The target is a transposase from Bacillales, or possibly one domain of it: MKNKLYVSILHRQVYPGPNVAPWEFAIEADSRVEEVFSKLFSQISDVELTNFLRSHLPAIPYHLDKENHQIDLRTMKLYALVHEYGDEESKKFVESLPYFR

The starting binder is a 118-residue nanobody, numbered sequentially along its chain: QVQLVETGGGLVQAGGSLRLSCATSGFSIIGLNVGWYRQAPGKERELVASISFDGDINYADSVKGRFTISRDNAKNTISLEMNSLKPDDTAVYYCNIKSPIRSDSENWGQGTQVTVSS

The two are predicted to dock like this:
Amino acid sequence: MKNKLYVSILHRQVYPGPNVAPWEFAIEADSRVEEVFSKLFSQISDVELTNFLRSHLPAIPYHLDKENHQIDLRTMKLYALVHEYGDEESKKFVESLPYFR
Amino acid sequence: QVQLVETGGGLVQAGGSLRLSCATSGFSIIGLNVGWYRQAPGKERELVASISFDGDINYADSVKGRFTISRDNAKNTISLEMNSLKPDDTAVYYCNIKSPIRSDSENWGQGTQVTVSS
């Protein structure tokens, strides 16, 4: 069963209604798609935590560009989901992004 | 947690230069409008420079030719290079990101002070 959900990529949240918090995209998705959004958001949060720990542990080397690339890749996957399950306005916006497809 | 952190502010003599940087943490700036705003004491916050999600760059008339905005998607940073600084440029400078579709979906940095002495 598909439900209308409200997604904020900026705030990394999925809301059940339009009045919960600021959002960018409305989608119609079943629980499997909702879980994919949540997993992608969690993976971005894991990269952020790793970046934070490395910057506070001076003996551990890190590559900031590599972590940012991982965040960029997951962000593009989120936009692809918005393109698939979003309304017409959302689809048109995603098609206007650089590097889409 | 999405955070914007400004660096590079400080005290500089008129005619000098500063480079402001805004680091984003926990998300990509892909698909967002990004910009720098400033607020002098007793004045409203005003746009200084912006880059739209699709690459269009805009400057306030008062800074054209002196300031350069850039974005580095690989580093998830937004920069403002400020040259030929004037006392009138004294303000707190804020980094901002916002959705081009829904402008109420946005984030602001805490700001960095720029002071230009004569």

At the site, the binder's CDR1 meets target L10 and R12 and a helical stretch bearing D72, T75, M76 and Y79. CDR2 rests on target F93 and L97, CDR3 reaches L10, W23, E24, F25 and F93, and the framework touches N68. All structures and outcomes here come from computation, and no binding has been measured. Each variant is compared with the template, meaning the best design so far.

G26K + E106Q versus the starting template: the predicted binding advantage goes to the variant. In CDR1, position 26 keeps its backbone hydrogen bond to target R12, and the lysine adds packing against E48, whose negative charge should suit it. CDR3 position 106 only grazes target L10 and H11, before and after. The contacts point to the lysine, but neither substitution is tested alone. Both enter the template.

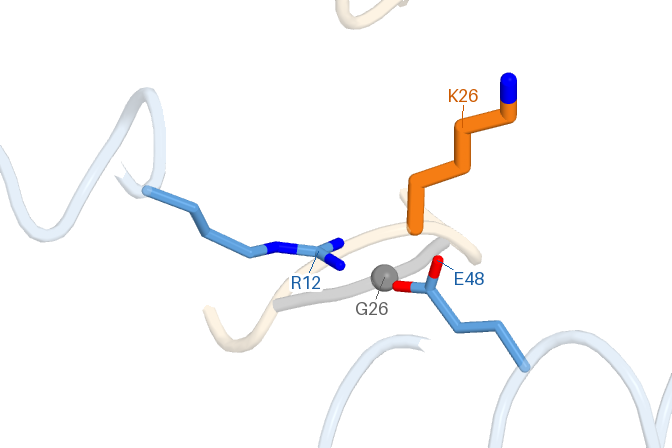
G26K beside target R12 and E48, with the old side chain gray, the new one orange and target residues blue. In every panel, a dashed line is a polar contact in that particular model; the text counts only contacts that most of the models share.

For K26Y + P100M, predicted affinity is far lower than the template's. The model cannot place this variant reliably, so there are no new contacts to read. Tyrosine removes the positive charge beside target E48, while methionine replaces a rigid CDR3 proline that packs against F93. Either could be responsible.

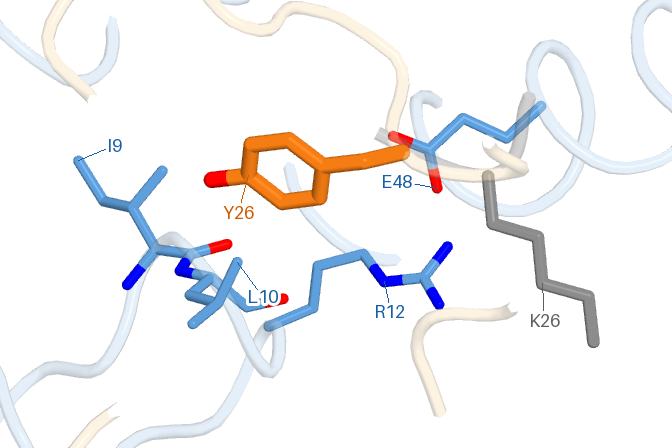
K26Y with target I9, L10, R12 and E48.

With F53Y + S105G, modelled binding comes out much weaker, and no dependable pose emerges. In the template, F53 of CDR2 lies against target F93, S96 and L97, and S105 of CDR3 packs and hydrogen-bonds with E24. The variant adds a hydroxyl at one position and removes one at the other, and this comparison cannot separate the effects.

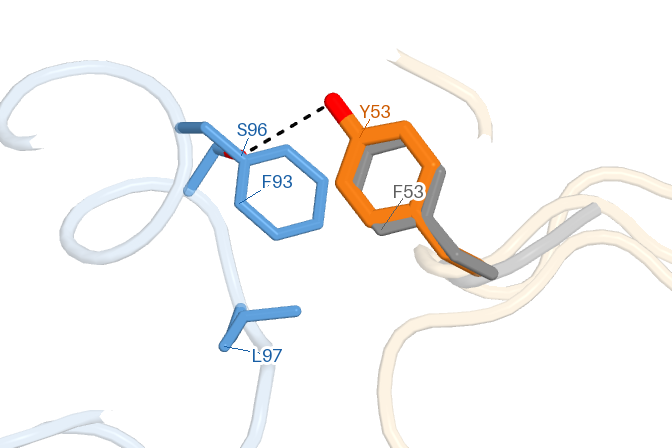
F53Y with target F93, S96 and L97.

F53A + S99N versus the template: predicted binding strongly favors the template, and the variant's placement is uncertain. Alanine removes the ring covering target F93 and L97, while CDR3 S99 only brushes E24. Lost hydrophobic packing is a plausible cause, though the asparagine may contribute.

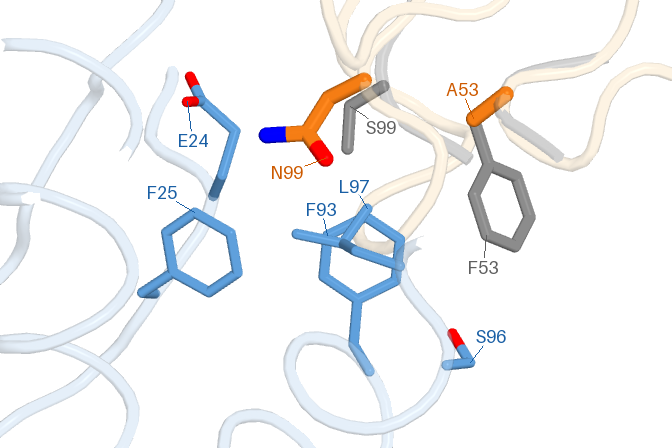
F53A + S99N laid onto the earlier design's pose, with target E24, F25, F93, S96 and L97.

For G31F + F53S, computed affinity is far lower, again without a trustworthy pose. CDR1 G31 sits at the edge of target Y79, F93 and L97, so this pair removes one ring from that neighborhood and introduces another. The new phenylalanine may crowd the interface, or simply fail to replace F53.

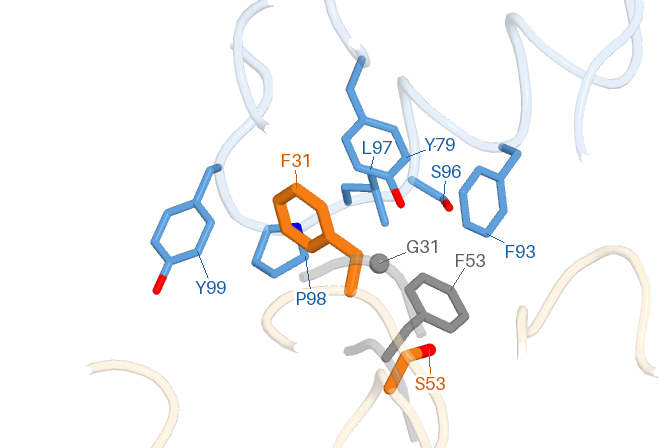
G31F + F53S with target Y79, F93, S96, L97, P98 and Y99.

With F53L, predicted binding comes out weaker than the template's. The nanobody adopts a different pose, in which L53 has left target F93, S96 and L97 and just skims P58 and A59. Leucine is still hydrophobic, so this single substitution suggests that the patch needs the size or flat face of an aromatic ring.

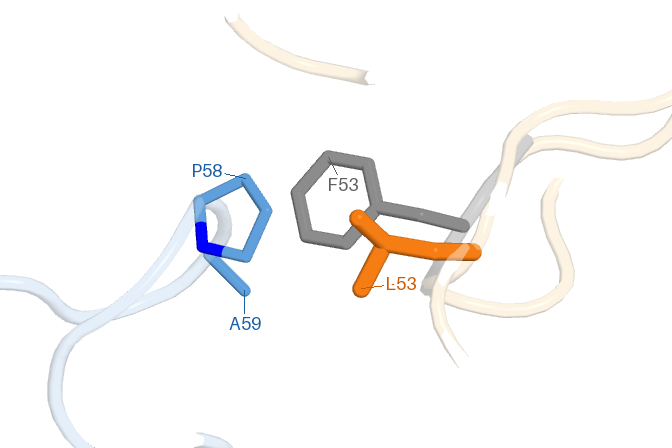
F53L with target P58 and A59, the old binder laid onto the new pose.

I101H + R102N versus the template: the template has a large predicted advantage, and the variant finds no convincing pose. These CDR3 neighbors do different jobs. I101 packs against target F25 and F93, an aromatic surface that may suit the more polar histidine poorly. R102 hydrogen-bonds to the W23 backbone and lies along W23 and E24, where asparagine offers less reach and no charge.

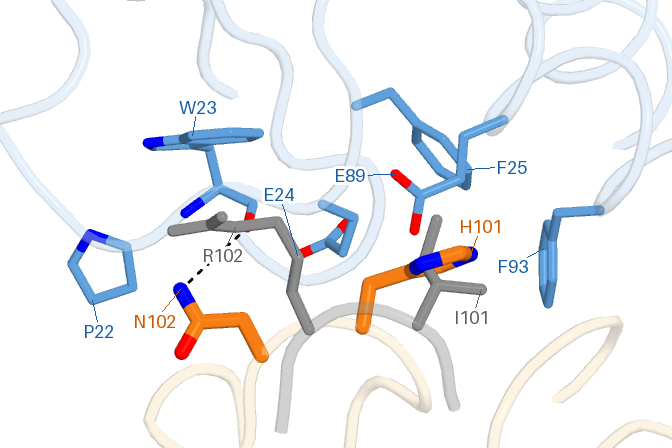
I101H + R102N with target P22, W23, E24, F25, E89 and F93.

For S105Y, predicted affinity is far lower, and the model does not settle on a pose. Tyrosine retains a hydroxyl but carries it much farther from the backbone. The likely reading is that the hydrogen bond to target E24 needs a short side chain, with little room for a ring.

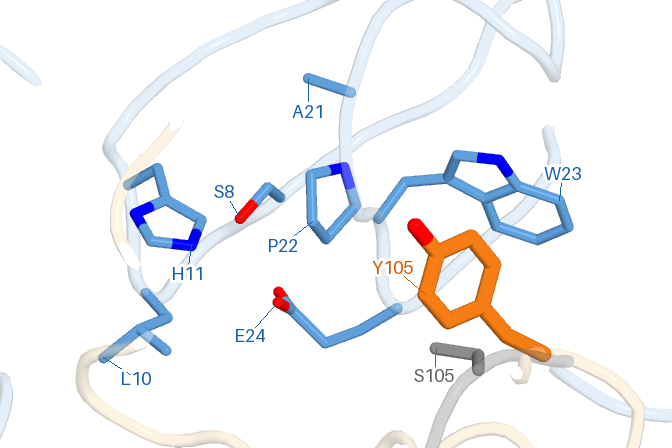
S105Y with target S8, L10, H11, A21, P22, W23 and E24.

With I30V + R102Y, computed binding comes out much weaker, with no reliable placement. CDR1 I30 packs against target D72, Y79 and Y99, and its backbone hydrogen-bonds to Y79. Valine trims that side chain, while tyrosine at 102 gives up the flexible positive group near target E24. The loss cannot be assigned to either one.

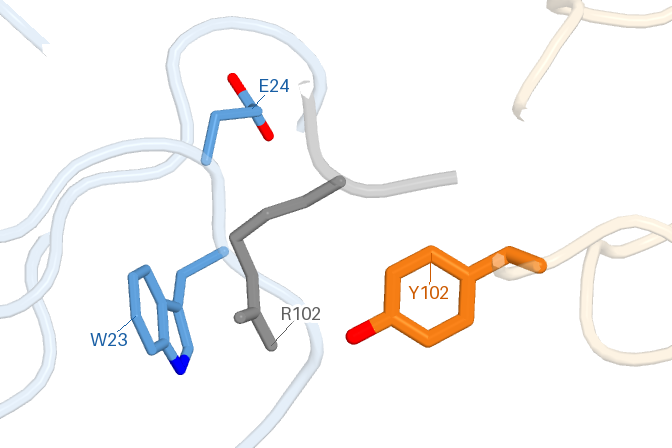
R102Y laid onto the earlier design's pose, with target W23 and E24.

F53Y alone versus the template: the predicted advantage goes to the variant. The ring still packs against target F93 and L97, and Y53 now hydrogen-bonds to S96. Tyrosine thus appears to keep the hydrophobic fit while satisfying a polar group at its edge. Since the template is the same as for F53Y + S105G, that earlier loss points to the glycine. Y53 joins the template.

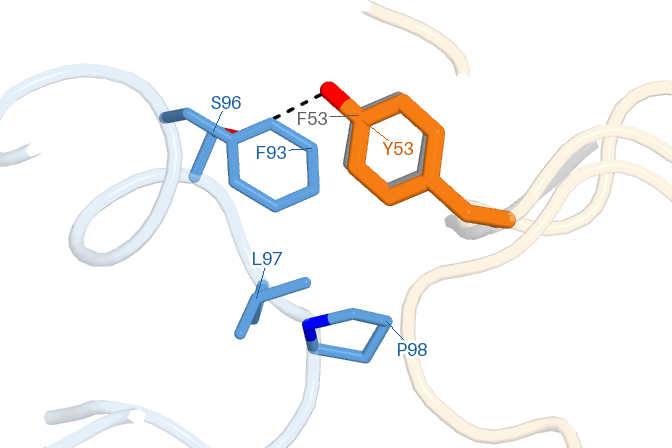
F53Y with target F93, S96, L97 and P98.

For R102N alone, predicted affinity is far lower, and the pose is unresolved. Replacing this arginine is therefore enough to cause a large loss. Its length and charge probably both help it lie along target W23 and the acidic E24.

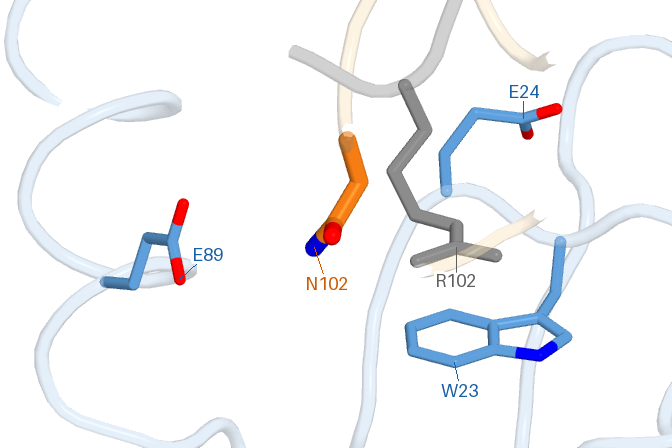
R102N with target W23, E24 and E89.

With S52T + N107Y, modelled binding comes out much weaker. CDR2 position 52 has no consistent target contact in either form. In CDR3, N107 only grazes target L10, whereas Y107 packs against L10 and H11 and hydrogen-bonds to H11. Meanwhile, binder L32 loses its packing on L10. The tyrosine may displace an existing contact, but the contacts do not explain so large a drop.

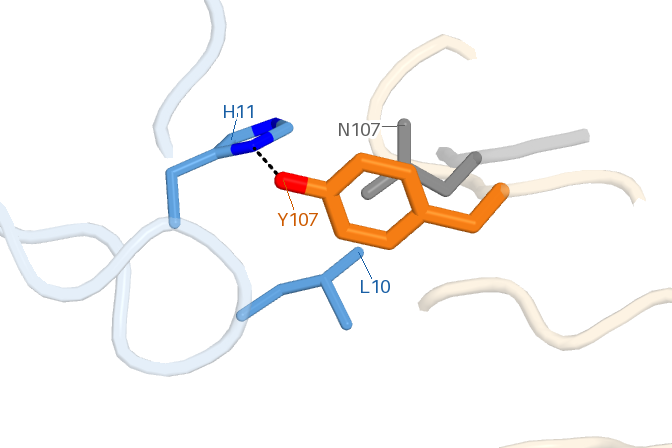
N107Y with target L10 and H11.

R102N + N107Y versus the template: predicted binding favors the template. N102 keeps the hydrogen bond to the target W23 backbone but loses arginine's packing on W23 and E24. Y107 again engages L10 and H11, and binder D104 gains packing on P22. However, binder I97 leaves L10, and framework A74 loses its backbone hydrogen bond to N68. The drop is smaller than for R102N alone, a reminder that effects need not add up.

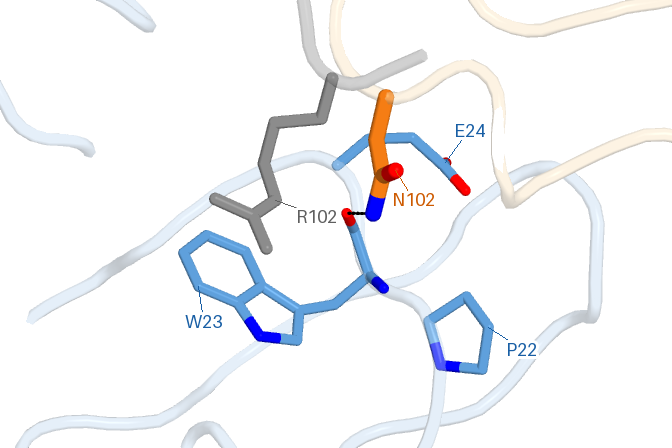
R102N with target P22, W23 and E24.

For F27S + N107Y, computed affinity is lower. In this template, CDR1 F27 makes a backbone hydrogen bond to target E48, while S27 in the variant merely brushes L10 and I71. Y107 makes its contacts with L10 and H11, and binder S105 gains a hydrogen bond to H11. Against that, binder R102 and S105 lose their packing on E24, and the bond from A74 to N68 disappears. CDR3 may be shifting toward H11 at the expense of E24.

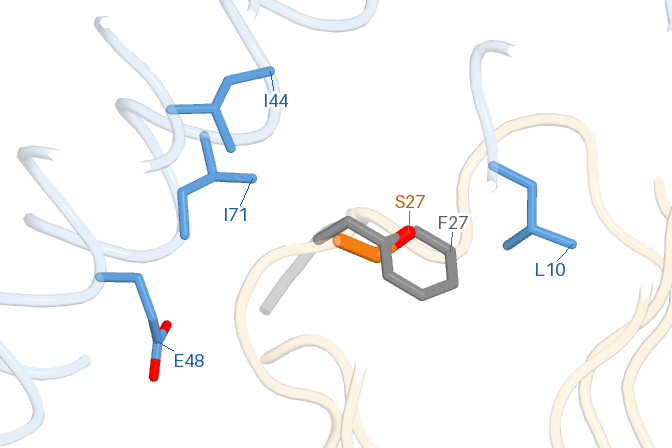
F27S with target L10, I44, E48 and I71.

With F27S alone, predicted binding comes out stronger. The backbone hydrogen bond to target E48 survives, as it needs no ring, and framework N76 gains a hydrogen bond to D72. A smaller side chain may let the binder settle against the helix. The contrast with the previous variant implicates N107Y in that loss. S27 is carried into the template.

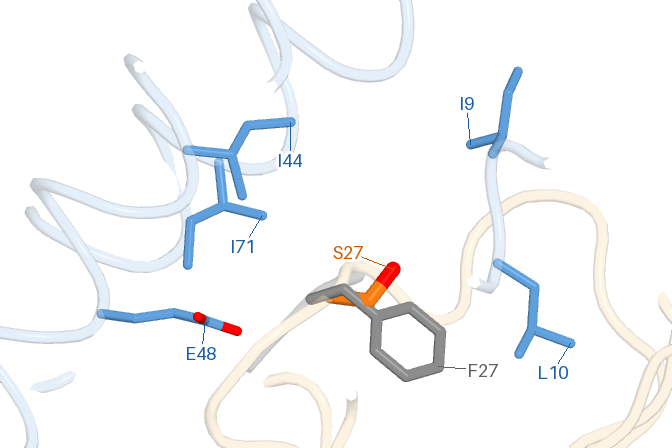
F27S with target I9, L10, I44, E48 and I71.

D54L versus the template: predicted binding is about a tie, so the template stands. CDR2 D54 has no persistent target contact, and leucine only skims S96. Binder Y53 loses its packing on S96, N76 loses its bond to D72, and K26 comes close to the similarly charged target R12. These shifts have little net effect, and the added hydrophobic surface brings no evident benefit.

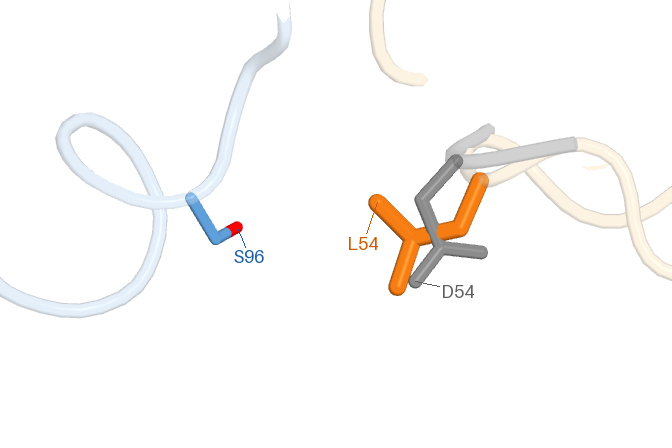
D54L with target S96.

For K26G + S105G, predicted affinity is far lower, and no credible pose is found. Glycines remove the packing of K26 on target E48, along with the packing of S105 on P22 and E24 and its hydrogen bond to E24. They may also loosen both loops. The result echoes the earlier loss with S105G, although the two substitutions are not separated here.

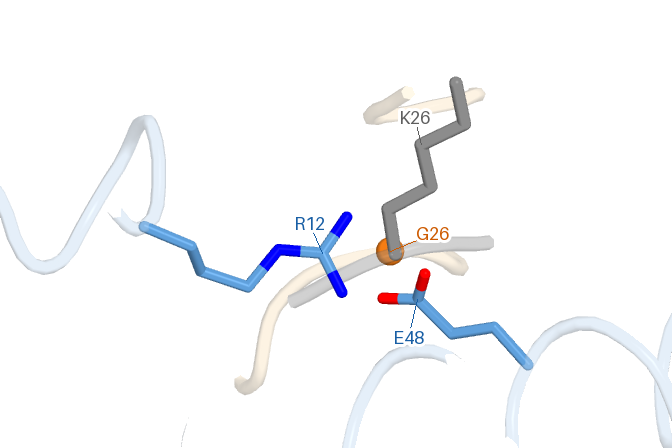
K26G with target R12 and E48.

The best design overall carries G26K + F27S + F53Y + E106Q: QVQLVETGGGLVQAGGSLRLSCATSKSSIIGLNVGWYRQAPGKERELVASISYDGDINYADSVKGRFTISRDNAKNTISLEMNSLKPDDTAVYYCNIKSPIRSDSQNWGQGTQVTVSS

It is predicted to bind far better than the starting nanobody, with moderate confidence in the modelled interface.

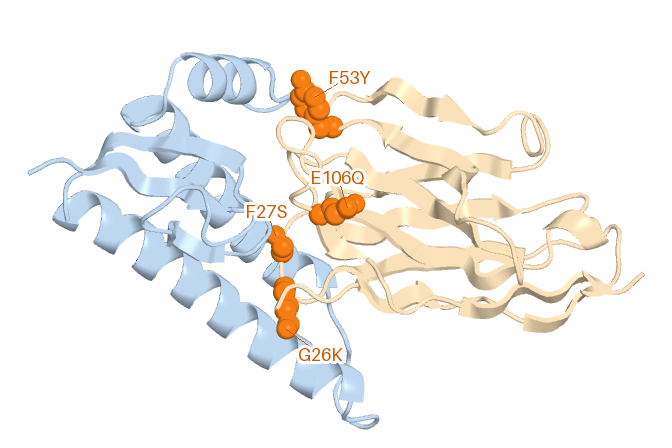
The final complex, with the target pale blue, the binder pale orange and the side chains that differ from the start as orange spheres.

For this target, the predictions favor an aromatic residue at binder position 53 over target F93 and L97, preferably tyrosine, which also hydrogen-bonds to S96. Around target W23 and E24, they favor a long, positive arginine at 102 and a small, hydrogen-bonding serine at 105. Near target E48, they favor serine over phenylalanine at 27, and lysine at 26, though its gain comes paired with Q106.

The final model also relies on nonpolar packing from binder I30 on target D72 and M76, L32 and I97 on L10, P100 on F93, and I101 on F25 and F93. Binder S28 and framework K75 and N76 add hydrogen bonds along the helix bearing N68 and D72. None of these is tested singly, so keeping them is the cautious choice. The predictions argue against losing the ring at 53, replacing R102, putting glycine or a bulky ring at 105, and adding tyrosine at 107, whose new contacts come with losses elsewhere in every variant tried.